# Antibody mutations at a charged surface of a heme-binding protein

The antibody Fv covered a patch of helices and loops on its target, a heme-binding protein, where arginines and acidic side chains lay among a few small hydrophobic ones.

Target sequence: MKYSDRLNLADARRVARAAEEEALRHGWPMVIAVVDSGAHLVLQQRLDGAQLGSHDVARQKAETAVRFRRPTRVFEEAVTQGGLHLRLLGMTNLVPLDGGIPLIRDGAVVGAIGVSGMRSDQDAQVAQAGADALPATESPTGL

Starting Fv: VH: QVQLVQSGAEVKKPGASVKVSCKAFGYTFTYNWIHWVRQAPGQGLEWVGWIYPFFGETNYAQKFQGRVTMTRDTSISTAYMELSRLRSDDTAVYYCAREARRPRMLDIWGQGTMVTVSS VL: DIQMTQSPSSVSASVGDRVTIACRASESVYDYLNWYQQRPGKAPQLLIYAASNLESGVPSRFSGSGSGTDFTLTINSLQPEDFATYYCQQQRSYPLTFGGGTKLEIK

This is the structural model for those sequences.
């Protein structure tokens, strides 16, 4: 799967809004981060009541998801299995916590969403709600 | 129409292997985890493992570790489960099931594949 | 592993009756508890996810409740098509585990 740099702020806002709506439906105070295909932050929002430690973790989940082009669940499940998978804990640019999901358009990774604030599976549920809202085509910039 | 369609029933001798297929229709195959669950005659449900079709990563229940291999072919939207060194107590219906993207649950099941292991 | 215990193992009931089925987890599964219906000779079908949410197309006579370790499936006003085996299943941790099943039979 290849990368594409066709994620703009309008796309990121739609993704973040859908994730926020899912979090609010459950009363989950969370941090939501959206990064582009270069793992650069496009948008981050901290819902009221979210713990400050989630600020960096949400961004790091998004970075992991885009850099490895896969949901961070894969790394969490591997670490949970133990054995040789525990070597993942030594990697400095990987967060082995569910809640990071690549944003995919036309078979290419355009970015990722990362969510932190609750258990990692609840984080992933909110992240998936955001990822599902990615428009099929790049949103207009208004230019 | 979202559905999973499995290969037909198999009769095998002890010590043989079986490979069951599970073809996905009506959704993007690579986006959902596929689980395998078996049910011996008159018995309950037992989780075998999962595959994530996007990358082919797997997780097997410890009972099956070393005897089960889960694979997929993304070009034909098909998951496979192969069970080797078959024993009579492997006689069961084998189901594939899709995990919904949110929340986690097994929302779509294949029709099941009866595998009979007898001499 | 999280053990799932269902009770009763079987129930005889009549059309129109109200039936409750209990499911207990050996440790908290929060609300990650699903219910499936399996008719004879058929694959399981999802009824309820996350303890209390009805899957699309499931009749409103089905309801789920509970959290943590104790869960209940309730069927109000049984219909002929409801005579089947019911399974609870936890999805908090691997291996995924199912209850032993409750067979609901016509009285």
């Amino acid at each position: 799967m290849k990368y594409s740099d066709r994620l703009n702020l309008a796309d990121a806002r739609r993704v973040a809004r859908a994730a926020e709506e899912e979090a609010l439906r459950h009363g989950w105070p969370m941090v939501i981060a959206v990064v582009d295909s270069g793992a650069h932050l496009v948008l981050q929002q901290r819902l009221d009541g979210a713990q400050l430690g989630s600020h960096d973790v949400a961004r790091q989940k998004a970075e992991t998801a885009v850099r490895f082009r896969r949901p961070t669940r894969v790394f969490e499940e591997a670490v949970t299995q133990g054995g040789l998978h525990l070597r993942l804990l030594g990697m400095t640019n990987l967060v082995p916590l569910d809640g990071g999901i690549p944003l995919i358009r036309d078979g290419a990774v355009v970015g990722a969403i990362g969510v932190s604030g609750m258990r990692s599976d609840q984080d992933a549920q909110v992240a998936q709600a955001g990822a599902d809202a990615l428009p099929a085509t790049e949103s207009p910039t208004g230019l | 129409q979202v559905q999973l369609v499995q290969s037909g029933a198999e009769v095998k001798k002890p010590g043989a292997s079986v490979k069951v297929s599970c073809k996905a229709f009506g959704y993007t195959f690579t986006y959902n985890w596929i689980h395998w669950v078996r049910q011996a005659p008159g018995q309950g449900l037992e989780w075998v493992g999962w595959i994530y079709p996007f990358f082919g990563e797997t997780n097997y229940a410890q009972k099956f570790q070393g005897r089960v291999t889960m694979t997929r072919d993304t070009s034909i939207s098909t998951a496979y489960m192969e069970l080797s060194r078959l024993r009579s107590d492997d006689t069961a219906v084998y189901y594939c099931a899709r995990e919904a993207r949110r929340p986690r649950m097994l929302d779509i099941w294949g029709q099941g594949t009866m595998v009979t292991v007898s001499s | 592993d999280i053990q799932m215990t269902q009770s009763p193992s079987s129930v005889s009931a009549s059309v129109g009756d109200r039936v409750t089925i209990a499911c207990r987890a050996s440790e908290s599964v929060y609300d990650y508890l699903n219910w499936y219906q399996q008719r004879p000779g058929k694959a399981p079908q999802l009824l309820i996810y996350a303890a209390s949410n009805l899957e699309s197309g499931v009749p409103s006579r089905f309801s789920g409740s509970g959290s943590g370790t104790d869960f209940t499936l309730t069927i109000n006003s049984l219909q002929p098509e409801d005579f089947a085996t019911y399974y609870c299943q936890q999805q908090r941790s691997y291996p995924l585990t199912f209850g032993g099943g409750t067979k609901l039979e016509i009285k």

All structures and binding outcomes here are in silico predictions, not measurements. Antibody residues carry H: or L: for the heavy or light chain, target residues have no prefix, and numbering is sequential along each chain.

## Trial 1: H:Glu57 to Leu

With H:Glu57 to Leu in CDR-H2, predicted binding was much stronger, and this variant became the current lead. The glutamate had formed a salt bridge with Arg70 and rested against Val74, whereas leucine only grazed Val74, Glu77, Ala78, Gln81 and His85. Hydrogen bonds appeared from the H:Thr58 backbone to Gln81 and from L:Tyr94 to Glu77, while H:Tyr52 left Pro71. Removing a negative charge near Glu77 may have let these neighbors settle better.

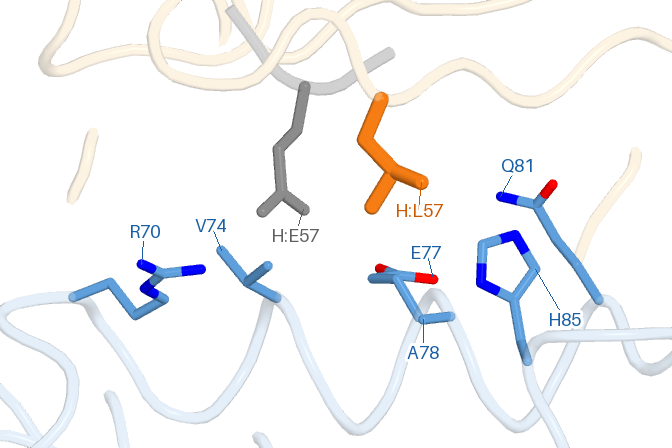
H:Glu57 to Leu, with the old side chain gray, the new one orange, and target residues including Arg70, Val74 and Glu77 blue. Throughout, dashed lines are the polar contacts of just the one model drawn; the text follows the consensus of the predictions, so the two can differ.

## Trial 2: H:Trp33 to Ala

H:Trp33 to Ala in CDR-H1 made the modelled interaction far weaker. The indole had lain against Arg73 and Val74, a surface that a methyl group probably could not cover. The variant had no reliable pose to inspect.

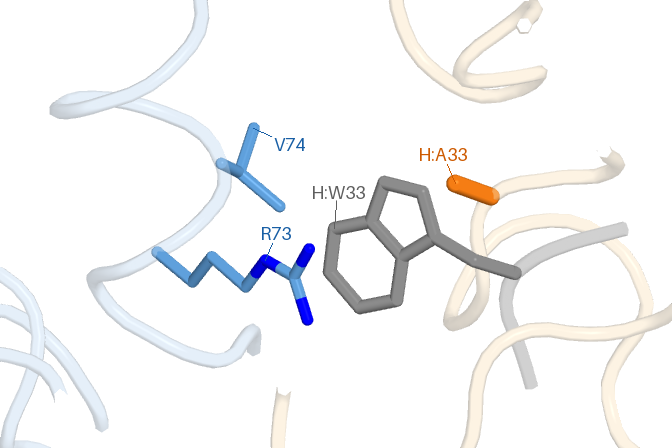
H:Trp33 to Ala beside Arg73 and Val74.

## Trial 3: H:Ile34 to Met and L:Tyr32 to Val

The variant combining H:Ile34 to Met with L:Tyr32 to Val was predicted to bind more tightly, and both mutations were kept. Neither side chain at H:34, in CDR-H1, made steady contact with the target. In CDR-L1, the tyrosine had packed against and hydrogen-bonded to Arg119 and Asp121, which valine hardly reached. The contacts did not explain the gain, and neither mutation was tested alone.

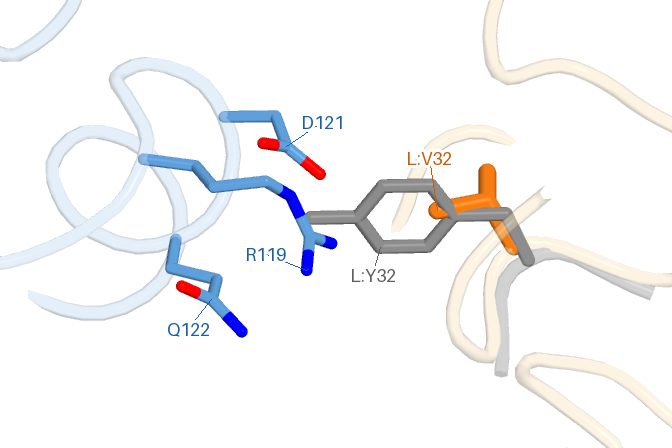
L:Tyr32 to Val near Arg119, Asp121 and Gln122.

## Trial 4: H:Leu57 to Asn and H:Arg104 to Tyr

Pairing H:Leu57 to Asn with H:Arg104 to Tyr was computed to be highly unfavorable. The leucine had made only glancing contacts, but H:Arg104 in CDR-H3 had formed a salt bridge with Asp98 and lain against Arg73 despite their like charges. Losing that bridge was a plausible cause, though two mutations and an uncertain pose left the question open.

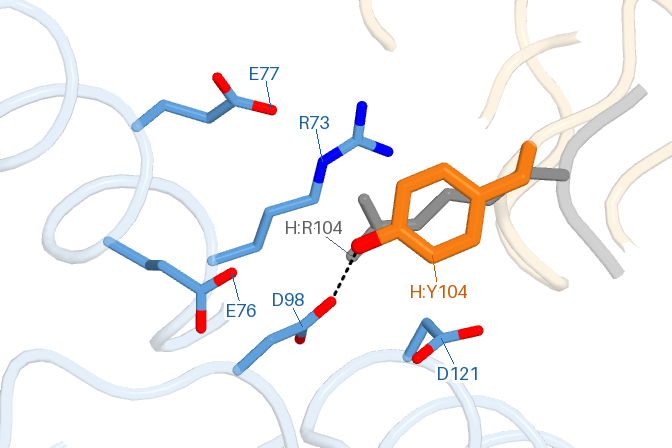
H:Arg104 to Tyr near Arg73, Asp98 and Asp121.

## Trial 5: H:Arg101 to Tyr and H:Arg102 to Lys

H:Arg101 to Tyr with H:Arg102 to Lys gave much weaker predicted binding. Both CDR-H3 arginines had formed salt bridges with Asp132 on a target helix. Tyrosine instead touched Pro71, Ile101 and Gln128, while lysine kept Gln128 but lost Gln125 and Ala129. Neither paired with Asp132, suggesting that lysine's charge could not stand in for arginine's reach and broad guanidinium group here.

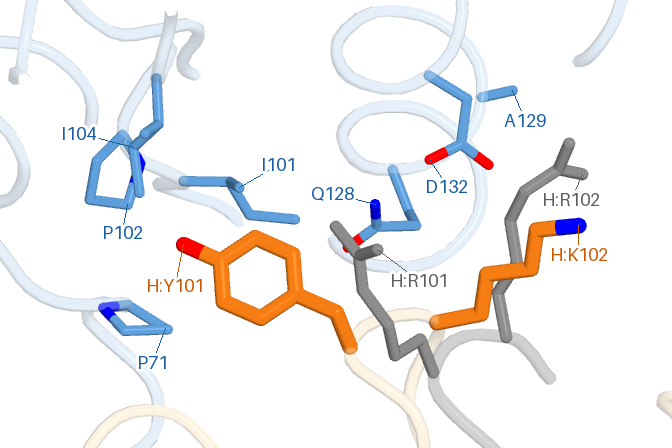
H:Arg101 to Tyr and H:Arg102 to Lys, with Pro71, Gln128 and Asp132.

## Trial 6: H:Trp33 to Ala and L:Tyr30 to Ser

When H:Trp33 to Ala accompanied L:Tyr30 to Ser, the modelled interaction got far weaker. The rings had covered Arg73 and Arg119 respectively, and without them the Fv could not be placed confidently. The alanine alone had already been damaging, so little could be learned about the serine.

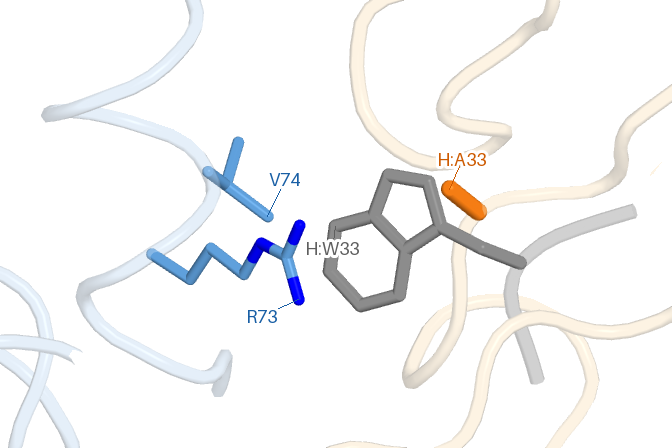
H:Trp33 to Ala, shown with Arg73 and Val74.

## Trial 7: H:Arg104 to Gly

The H:Arg104 to Gly variant was predicted to bind much more weakly, and no dependable pose emerged. Glycine has no side chain to pair with Asp98 or rest on Arg73, and it may also have loosened CDR-H3. The arginine's contacts apparently outweighed any repulsion from Arg73.

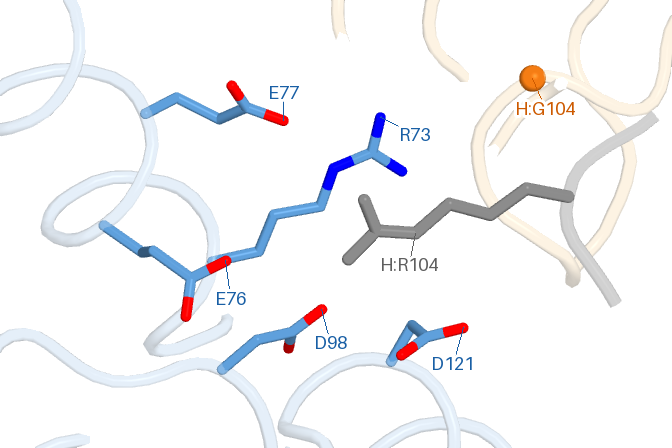
H:Arg104 to Gly, laid onto the earlier design's pose, near Arg73 and Asp98.

## Trial 8: H:Glu99 to Asp and H:Arg102 to Asn

Together, H:Glu99 to Asp and H:Arg102 to Asn were computed to be strongly unfavorable. These CDR-H3 residues had made salt bridges with Arg73 and Asp132 respectively. Aspartate is shorter than glutamate and asparagine is neutral, so either bridge could have failed, but the pose was too uncertain to tell.

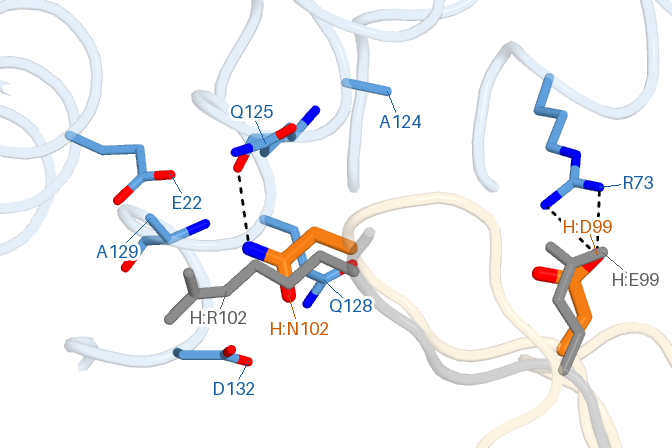
H:Glu99 to Asp and H:Arg102 to Asn, with Arg73, Gln128 and Asp132.

## Trial 9: H:Arg101 to Tyr

With H:Arg101 to Tyr alone, predicted binding was weaker. The pose shifted, and this position traded Gln128 and the Asp132 salt bridge for packing against Met1 and Ile104. H:Arg102 also lost contact with Ala129, and H:Arg104 with Arg73. The drop was smaller than in trial 5, suggesting that the lysine there had carried its own cost.

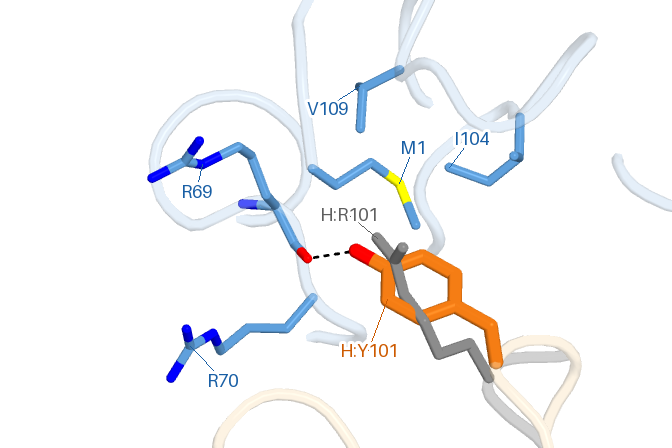
H:Arg101 to Tyr near Met1 and Ile104, with the old binder laid onto the new pose.

## Trial 10: H:Trp33 to Ala and H:Leu57 to Glu

Combining H:Trp33 to Ala with H:Leu57 to Glu greatly weakened the modelled interaction and left no trustworthy pose. It removed the indole from Arg73 and returned an acid to the neighborhood of Glu77. Each of these side chains had already fared poorly in a single-mutation comparison.

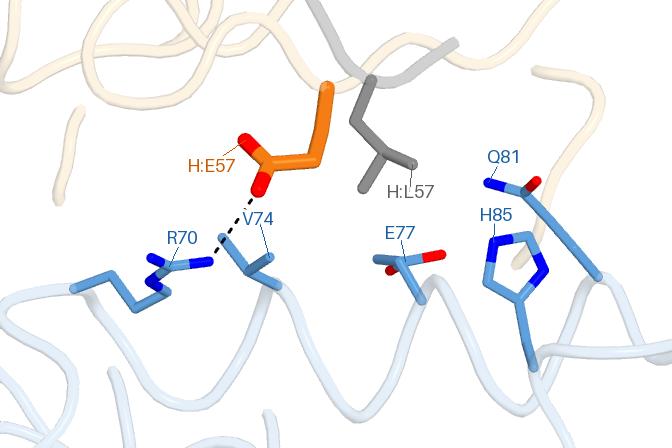
H:Leu57 to Glu near Arg70, Val74, Glu77 and Gln81.

## Trial 11: H:Trp33 to Phe

H:Trp33 to Phe was computed to be very unfavorable. Phenylalanine still met Arg73 and also touched Glu77, while H:Arg101 lost Gln128 and H:Phe54 lost Met1. Such modest changes hardly accounted for the size of the loss, but alongside the alanine result they suggested a need for the full indole.

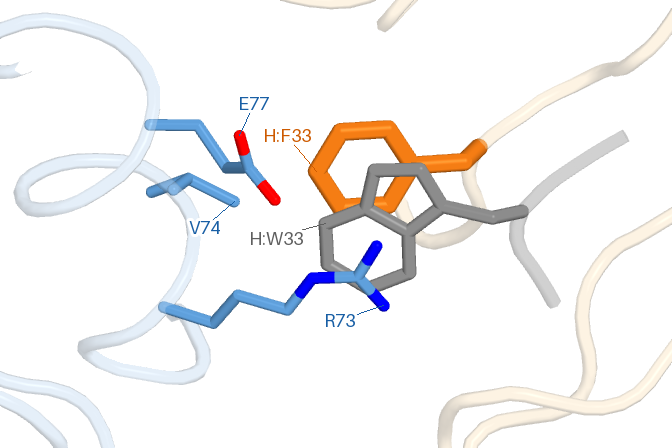
H:Trp33 to Phe beside Arg73, Val74 and Glu77.

## Trial 12: H:Tyr52 to Arg and H:Asn59 to Ser

After H:Tyr52 to Arg and H:Asn59 to Ser in CDR-H2, predicted binding was far weaker. The tyrosine had leaned on Val74 and the asparagine had brushed Gln81, but their replacements could not be located reliably. A positive charge may have been a poor match for a hydrophobic spot beside Arg73, although the mutations were not separated.

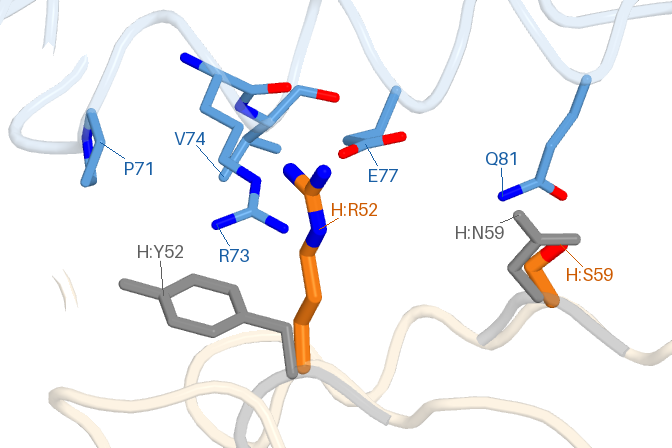
H:Tyr52 to Arg and H:Asn59 to Ser, laid onto the earlier design's pose, near Arg73, Val74 and Gln81.

## Trial 13: H:Phe54 to Asn

With H:Phe54 to Asn in CDR-H2, the modelled interaction got stronger, and this variant replaced that of trial 3 as the current lead. Phenylalanine had touched Met1, whereas asparagine made no lasting contact, and H:Arg104 gained packing against Asp121. Contact with the target's terminus was perhaps worth little, but the reason for the gain remained unclear.

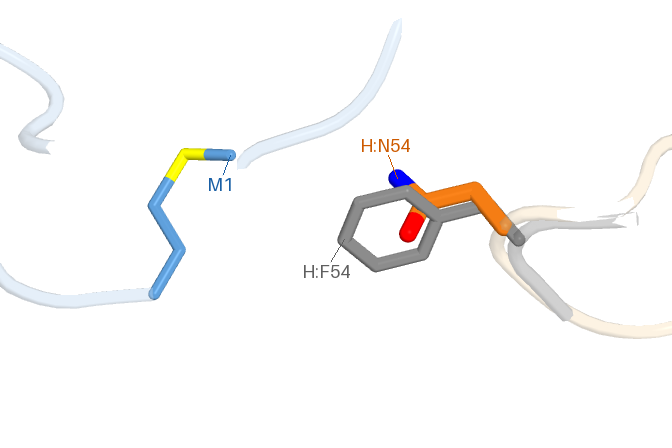
H:Phe54 to Asn near Met1.

## Trial 14: H:Tyr52 to Phe and L:Tyr94 to Asp

An Fv carrying H:Tyr52 to Phe and L:Tyr94 to Asp was predicted to bind far more weakly. H:Tyr52 had contacted Val74, and L:Tyr94 in CDR-L3 had packed against and hydrogen-bonded to Glu77. The pose changed, and neither replacement held a steady contact. Repulsion between the aspartate and Glu77 was one possible cause, and the missing H:52 hydroxyl another.

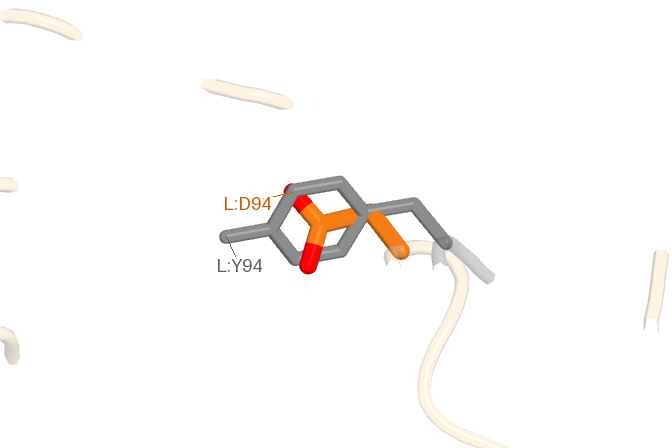
L:Tyr94 to Asp, with the old binder laid onto the new pose and no target residue close enough to draw.

## Trial 15: H:Thr58 to Gln and L:Tyr30 to Leu

H:Thr58 to Gln with L:Tyr30 to Leu left predicted binding essentially unchanged, so the current lead stayed. The CDR-H2 hydrogen bond to Gln81 survived, presumably because it came from the backbone. In CDR-L1, leucine lay against Arg119 as tyrosine had, while elsewhere H:Arg102 lost Gln125.

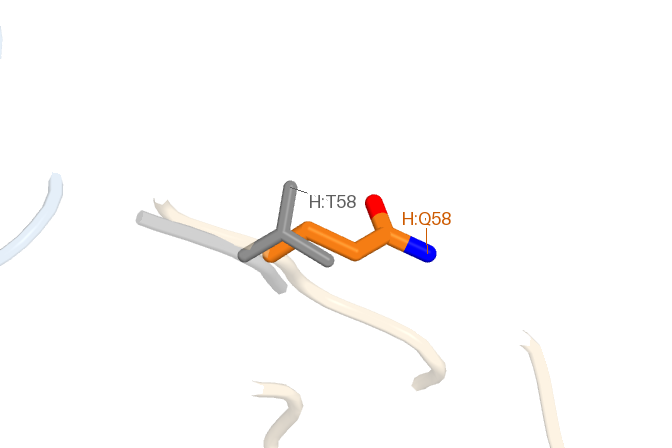
H:Thr58 to Gln, with no target residue near enough to show.

## What the predictions favor

The best design came from trial 13 and carried H:Ile34 to Met, H:Phe54 to Asn, H:Glu57 to Leu and L:Tyr32 to Val. It was predicted to bind much more tightly than the start, with a confidently modelled interface.

Final Fv: VH: QVQLVQSGAEVKKPGASVKVSCKAFGYTFTYNWMHWVRQAPGQGLEWVGWIYPNFGLTNYAQKFQGRVTMTRDTSISTAYMELSRLRSDDTAVYYCAREARRPRMLDIWGQGTMVTVSS VL: DIQMTQSPSSVSASVGDRVTIACRASESVYDVLNWYQQRPGKAPQLLIYAASNLESGVPSRFSGSGSGTDFTLTINSLQPEDFATYYCQQQRSYPLTFGGGTKLEIK

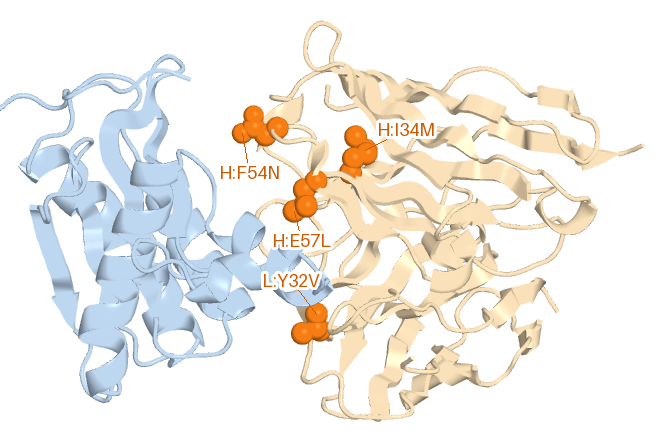
The final complex, with the target pale blue, the binder pale orange, and side chains that differ from the start as orange spheres.

The predictions favored a CDR-H3 with long, complementary charged side chains: H:Arg101 and H:Arg102 at Asp132 (the latter also reaching Glu22), H:Arg104 at Asp98, and H:Glu99 at Arg73. Aromatic rings carried much of the rest, with H:Trp33 on Arg73 and Val74, H:Tyr52 on Val74, and L:Tyr94 on Glu77. Single mutations supported H:Trp33, H:Arg101 and H:Arg104 most directly. H:Trp50 on Glu77, H:Phe55 on Arg70 and L:Asp31 at Arg119 went untested.

Elsewhere, the predictions preferred leucine to glutamate at H:57 and asparagine to phenylalanine at H:54, and tolerated aliphatic side chains at L:30 and L:32 within paired mutations. They argued against shrinking H:Trp33, replacing the CDR-H3 arginines and, more tentatively, placing an acid near Glu77.